Mutations in a minibinder designed against a DUF3833 family protein

The starting design was a 65-residue helical minibinder, modelled against a strand-and-loop surface of a DUF3833 family protein from Betaproteobacteria. All structures were computed rather than measured, as was each judgement that binding rose, fell or held.

Target sequence: MLSWIRCTLFKWIVLLTPLALSGCASSDMNQYANEKPQLDLAQYFGGQTTGWGMVQDRFGNVTRRFVVQIEGRFEGDQGILDEKFEWSDGEKQQRIWRLKKVGSHQWSGQADDVIGQATGDISGNVLRWRYTLAVPIKGTTLHMQFDDVMVLIDDQVMLNRAVFSKWGIRLGEVSLSFRKPGQNP

Starting binder sequence: SEAEAILKLMLEEMEKEGFSEEERKRFAAAFRKASADDGNYSAIRPVLLEFGPEIFEVFLKVLSQ

Predicted complex (target, then binder):
């Protein structure tokens, strides 16, 4: 009894040509365009915001945790975010972002430890924030790429997942939740 | 350069972890050759990923400090 049912050869050969000649959409932000709630950076970060976060290495180990207090002030197409971090090892850190709205869904930003400018793109309820961070390591300064995706869940809660990398090598992730203070506890 | 700064940190860590002088010299030579085109990380990545599994672990350790 022969049980060889083979579909090893078809009458026709399908040539798989790579369709990546258009350069692959490196960011498919358009997929979020109709998602709600609509994210407005100044509206969300204006005033007080608290964040709770953790850092994981490439293997998923939690290496640090933090709480950040953020005071945002926006006027016109400019803003300031004053971020005060308290790290799980007791380190305190401050970063001041100077923000500028450069299009209807686009922001740029600068900070003392950021190389060049950060860029932000908004689509629906999503903000993608990308920058190069100058990180002190053992008496030298190294440049690391950060790529944050922030998702507004409701008018109070925003979730953030950032990937950080060096020379295209993923080193780890930051997970971070933001919350606006409620009117009543 | 930033590449040389990272190489220095890696060589120090390799010595602590017991890599031989020959292993450190071979790695340093390969890394410097790959980094000769300033700012071109496409040549550095293969050295870090493919030179040996322990080298990649040293790189991750250096950058986690």
């Amino acid at each position: 009894m022969l049980s060889w049912i083979r579909c090893t050869l078809f009458k026709w050969i399908v040539l798989l040509t790579p369709l990546a000649l258009s350069g692959c959409a490196s960011s498919d932000m358009n997929q979020y365009a109709n998602e709600k709630p609509q994210l407005d950076l100044a509206q969300y970060f204006g005033g007080q915001t608290t964040g709770w976060g953790m850092v994981q290495d490439r293997f998923g180990n939690v290496t640090r945790r933090f709480v950040v207090q953020i005071e945002g002030r926006f006027e016109g197409d400019q803003g300031i975010l004053d971020e005060k971090f308290e790290w799980s090892d007791g380190e305190k850190q401050q970063r001041i972002w100077r923000l500028k709205k450069v299009g209807s869904h686009q922001w740029s930003g600068q900070a003392d430890d950021v190389i060049g400018q950060a860029t932000g793109d908004i689509s629906g309820n999503v903000l993608r924030w990308r920058y190069t961070l100058a990180v002190p390591i053992k008496g030298t300064t190294l440049h690391m790429q950060f790529d944050d995706v922030m998702v507004l869940i409701d008018d109070q809660v925003m979730l953030n997942r950032a990937v950080f990398s060096k020379w295209g090598i993923r080193l780890g992730e930051v997970s971070l939740s933001f919350r606006k203070p409620g009117q009543n506890p | 350069s930033e590449a040389e700064a990272i190489l220095k940190l890696m060589l120090e860590e390799m010595e602590k972890e017991g890599f031989s002088e020959e292993e450190r010299k071979r790695f340093a030579a390969a890394f410097r050759k790959a980094s000769a085109d300033d700012g071109n990380y496409s040549a550095i990545r293969p050295v870090l990923l493919e030179f040996g599994p322990e080298i990649f672990e040293v790189f991750l350790k250096v950058l986690s400090q």

Binder Ile6, Phe31, Tyr41, Ile44, Leu48 and Phe59 gathered around Trp167, in a target loop. Binder Glu2 hydrogen-bonded to the backbone of target His143 and formed a salt bridge with Lys166. Along the fourth helix, Leu60 met target Arg58 and Phe59, and Leu63 met Met144, Lys166 and Leu171. Each candidate was made from, and compared with, the best design so far, called the reference.

1. For predicted binding, phenylalanine 31 to valine, phenylalanine 59 to tryptophan and leucine 63 to asparagine were together very harmful. The candidate could not be placed reliably. Shrinking one neighbour of target Trp167, enlarging another and putting an amide beside Met144 and Leu171 could each have disturbed nonpolar packing. The starting design remained the reference.

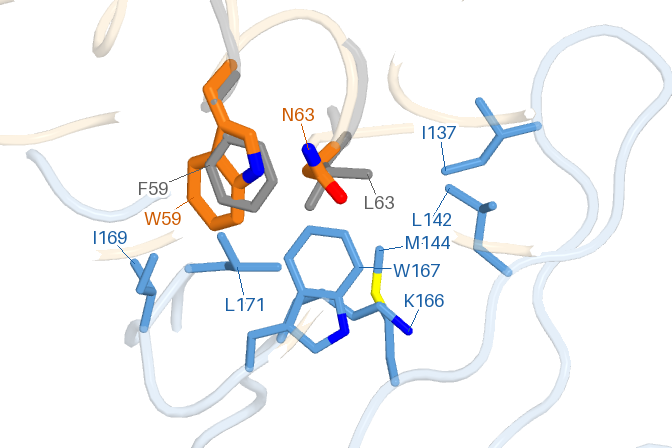
Phenylalanine 59 to tryptophan and leucine 63 to asparagine, overlaid on the earlier pose near target Trp167 and Leu171 (old side chains gray, new orange, target blue). Throughout, dashed lines are the polar contacts of just the one model drawn; the text follows the consensus of the predictions, so the two can differ.

2. The predicted consequence of tyrosine 41 to alanine, leucine 48 to isoleucine and serine 64 to threonine was a gain in binding. In the third helix, Ala41 kept target Trp167 but relinquished Gly168, while Ile48 shifted from Trp167 to Ile169, which binder Leu49 also reached. Thr64 added contact with target Leu171. Better nonpolar coverage may explain the gain. This candidate became the reference.

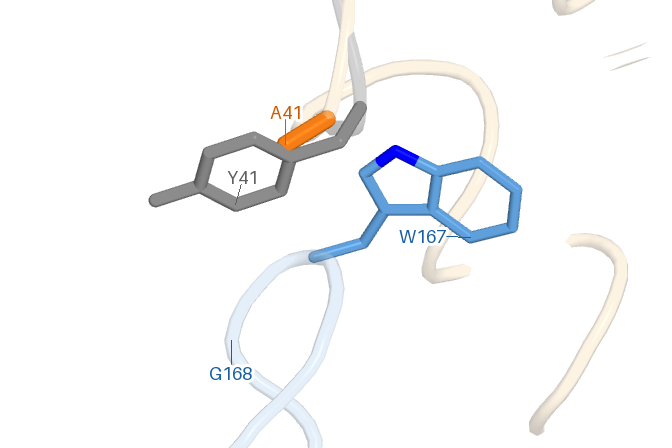
Tyrosine 41 to alanine, beside target Trp167 and Gly168.

3. Phenylalanine 31 to histidine, leucine 49 to tyrosine and leucine 63 to methionine pushed predicted binding downward. His31 and Tyr49 retained their partners, and Met63 added target Leu142 and Met144. However, binder Arg45 lost target Gly168, and binder Lys16 approached the similarly charged Lys138. That repulsion, or a more polar ring against target Trp167, may have outweighed the added packing. The reference stood.

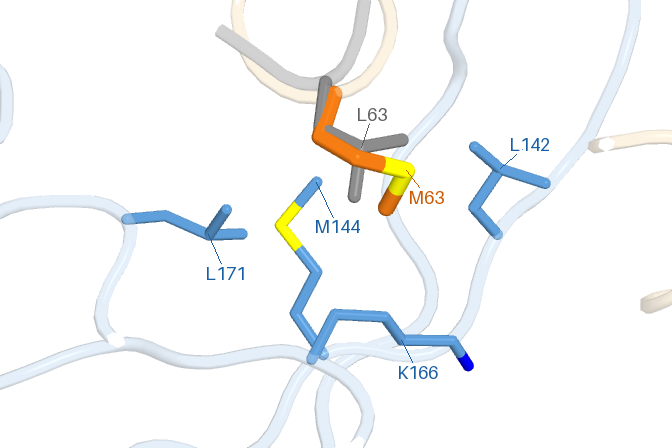
Leucine 63 to methionine, with target Leu142, Met144, Lys166 and Leu171.

4. For alanine 41 to valine, leucine 49 to isoleucine and leucine 60 to lysine, binding was expected to fall. Val41 and Ile49 kept their contacts. Lys60 exchanged target Phe59 for Leu171 and brought a positive charge close to Arg58, making repulsion a plausible cause. None was retained.

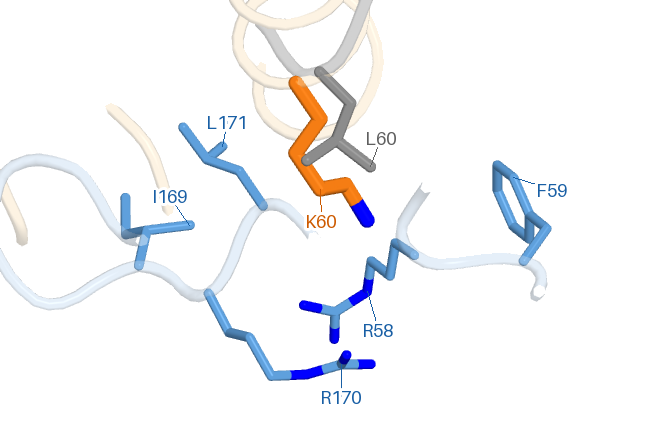
Leucine 60 to lysine, near target Arg58, Phe59 and Leu171.

5. The candidate combining alanine 3 to glutamine, alanine 5 to proline and isoleucine 6 to valine was classified as lowering predicted affinity. These first-helix positions kept their partners, and binder Arg45 even gained a hydrogen bond to the backbone of target Gly168. The contacts did not explain the loss, although proline can disrupt a helix and valine fills less space. The reference was unchanged.

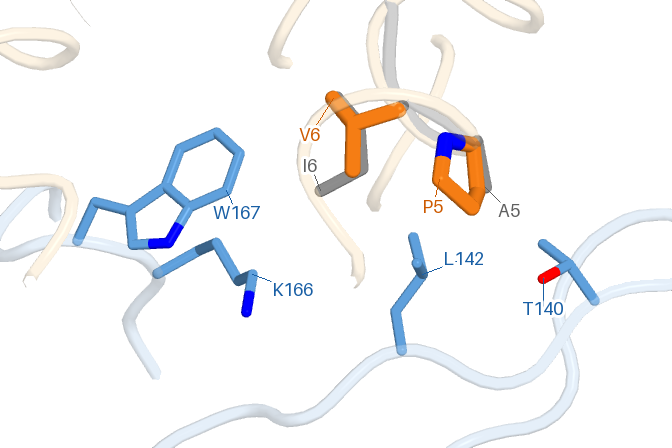
Isoleucine 6 to valine and alanine 5 to proline, near target Thr140, Leu142 and Trp167.

6. Introducing alanine 5 to tyrosine, arginine 45 to isoleucine and isoleucine 48 to asparagine gave a steep decline in predicted binding. No dependable pose emerged. Arg45 and Ile48 had both rested on target Ile169, whose hydrocarbon side chain would probably suit asparagine poorly. The candidate was dropped.

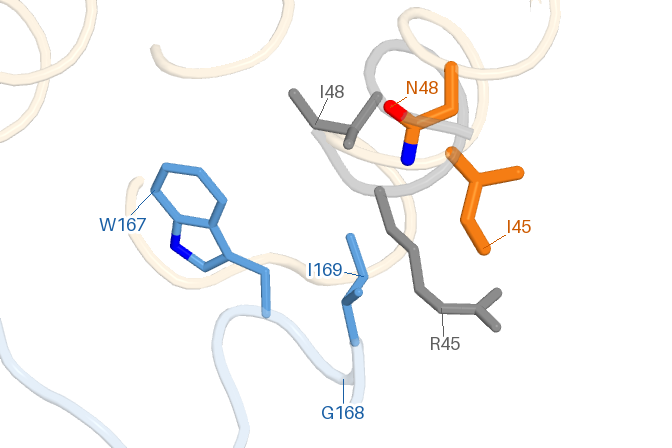
Arginine 45 to isoleucine and isoleucine 48 to asparagine, superimposed on the earlier pose beside target Gly168 and Ile169.

7. For modelled binding, glutamate 2 to histidine, isoleucine 48 to valine and leucine 63 to isoleucine were severely detrimental. The binder's placement became uncertain. Histidine lacks the negative charge that had paired with target Lys166, and the other mutations may have loosened packing against Ile169 and Leu171. The reference was kept.

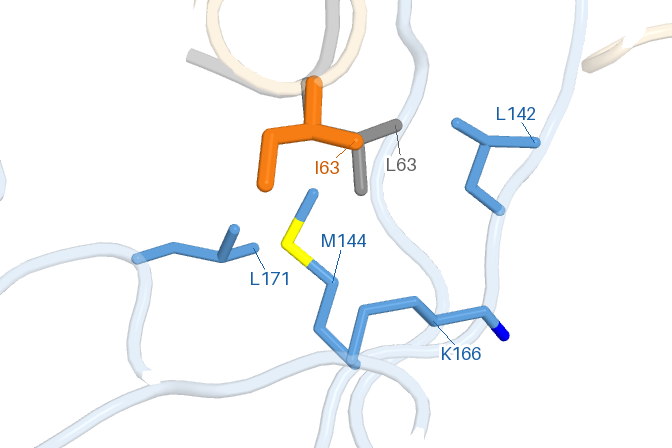
Leucine 63 to isoleucine, overlaid on the earlier pose near target Lys166 and Leu171.

8. Glutamate 17 to arginine, glutamate 57 to alanine and leucine 63 to methionine resulted in a predicted gain in binding. Positions 17 and 57 had no persistent target contact before or after. The long, flexible Met63 again reached target Leu142 and Met144, and binder Gln65 met Lys138. This suggested that methionine was not the liability in candidate 3, although the altered charges could also have helped here. All three mutations entered the reference.

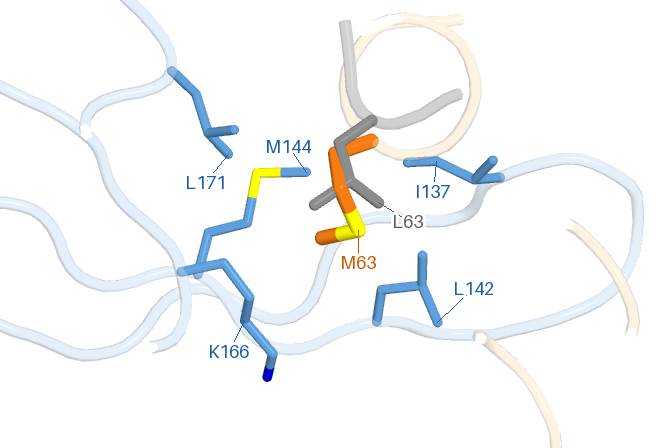
Leucine 63 to methionine, among target Ile137, Leu142, Met144 and Leu171.

9. Isoleucine 6 to methionine, phenylalanine 31 to isoleucine and alanine 41 to proline drove predicted binding sharply downward. Met6 lost target Leu142, and Ile31 lost Trp167, although Pro41 still touched it. A new hydrogen bond from binder Gln65 to target Lys138 apparently could not offset the thinner packing. The reference stood.

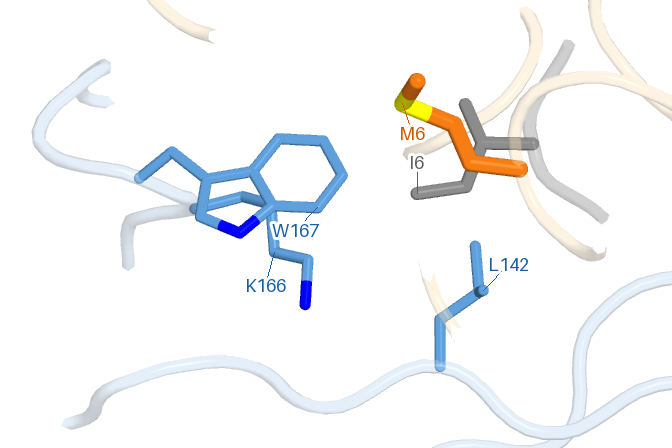
Isoleucine 6 to methionine, near target Leu142 and Trp167.

10. With alanine 3 to phenylalanine and arginine 45 to tyrosine, binding was expected to fall substantially. Phe3 lay against target Trp167, which alanine had only grazed. Tyr45 kept target Ile169 but lost Gly168, and binder Ile48 lost Ile169. The bulky rings may have crowded this loop. Neither was retained.

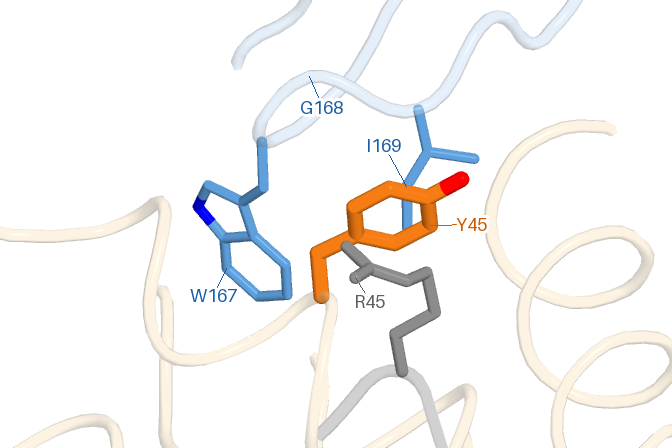
Arginine 45 to tyrosine, beside target Trp167, Gly168 and Ile169.

11. The combination of alanine 3 to isoleucine, isoleucine 6 to leucine and isoleucine 48 to methionine was classed as strongly reducing predicted affinity. Ile3 and Leu6 preserved their contacts, and binder Ala5 settled against target Thr140. Both Met48 and binder Arg45, however, lost target Ile169, suggesting that covering this residue mattered. The candidate was set aside.

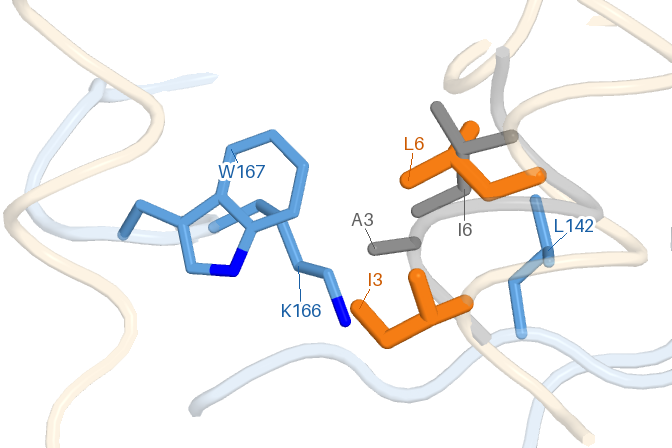
Isoleucine 6 to leucine and alanine 3 to isoleucine, near target Leu142 and Trp167.

12. Introducing leucine 49 to tyrosine, glutamate 54 to arginine and phenylalanine 56 to leucine improved predicted binding. Tyr49 reached target Ile169, which Leu49 had by then stopped touching steadily. The smaller Leu56 left target Arg58 and only brushed Ile169, while binder Leu60 gained Leu171. Position 54 remained without a stable partner. Redistributed packing may have helped, and this candidate became the reference.

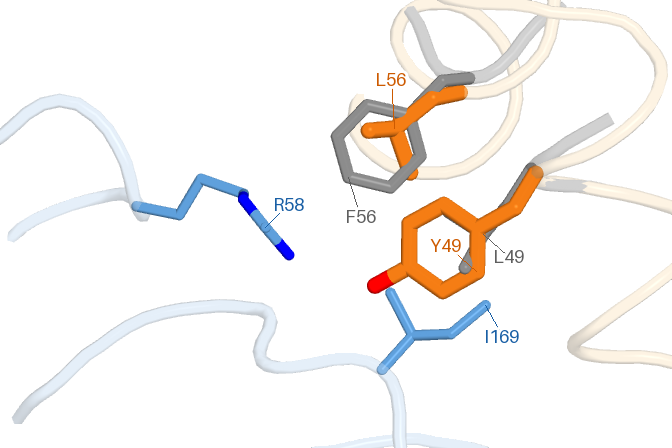
Phenylalanine 56 to leucine and leucine 49 to tyrosine, with target Arg58 and Ile169.

13. For predicted binding, proline 46 to asparagine and glutamine 65 to phenylalanine were beneficial. The binder's terminal residue left target Lys138 for Val135, Ile137, Met144 and Phe164, a nonpolar strand surface suited to an aromatic ring. Binder Tyr49 lost target Ile169. Asn46, like the proline, made no lasting target contact, but may have eased the third helix. Both mutations were carried forward.

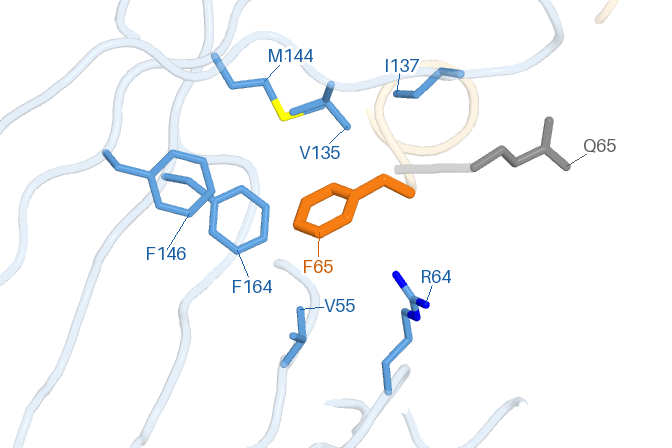
Glutamine 65 to phenylalanine, with target Val135, Ile137, Met144 and Phe164.

14. The computed consequence of glutamate 2 to serine, alanine 5 to histidine and phenylalanine 59 to arginine was a large loss of binding. The pose changed. Ser2 gave up the salt bridge and backbone hydrogen bond, merely skimming target Thr141, while His5 rested on Thr140. Arg59 abandoned target Lys166, Trp167, Ile169 and Leu171 and hydrogen-bonded to the backbone of target Thr63. Losing both polar and aromatic anchors probably displaced the binder. The reference stood.

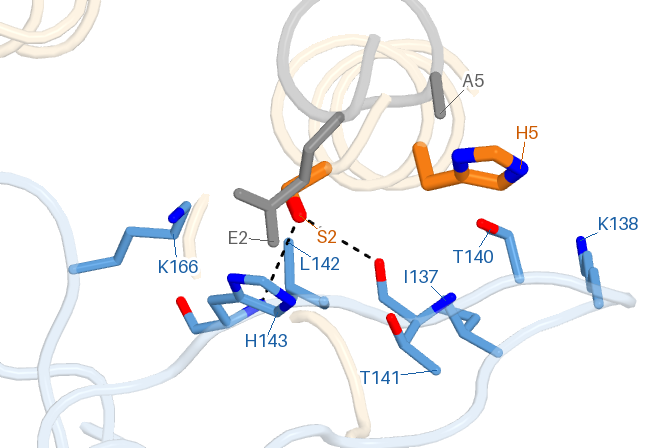
Glutamate 2 to serine and alanine 5 to histidine, near target Thr140, His143 and Lys166.

15. Lysine 33 to alanine, isoleucine 44 to leucine and phenylalanine 65 to glutamine left predicted binding about where it was. Position 33 had no steady partner, and Leu44 kept target Trp167. Gln65 returned to target Lys138, binder Tyr49 regained Ile169, and binder Phe59 lost Leu171. Either the changes compensated for one another or Phe65 mattered less than its contacts implied. The reference was kept.

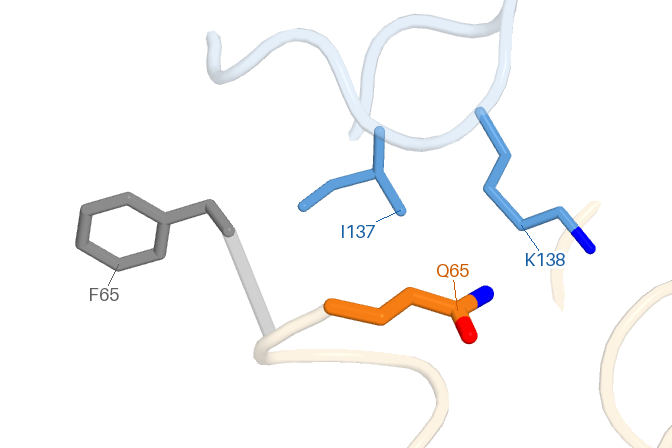
Phenylalanine 65 to glutamine near target Ile137 and Lys138, with the old binder overlaid on the new pose.

Candidate 13 was the best overall, carrying the mutations of candidates 2, 8, 12 and 13. It had a confidently modelled interface and was predicted to bind far better than the starting design.

Final binder sequence: SEAEAILKLMLEEMEKRGFSEEERKRFAAAFRKASADDGNASAIRNVIYEFGPRILAVFLKVMTF

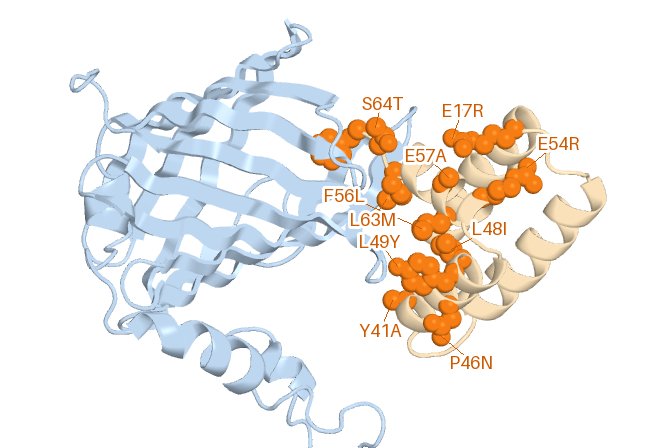
The final complex, with the target pale blue, the binder pale orange and side chains differing from the start as orange spheres.

Because mutations came in groups, individual preferences remained inferences. The predictions favored nonpolar packing around target Trp167 and Ile169, supplied by binder Ile6, aromatic Phe31 and Phe59, a small Ala41, isoleucine or leucine at 44, Ile48 and the long side chain of Arg45. They also favored an acidic Glu2 beside target Lys166, an uncharged Leu60 beside Arg58, and a flexible Met63 spanning Leu142, Met144 and Leu171. Binder Phe65 fitted the neighbouring nonpolar patch but appeared replaceable. They disfavored candidates with positive charge near target Arg58 or Lys138, polar replacements at binder positions 31, 48, 59 or 63, new prolines in helices, or large rings at positions 3 and 45.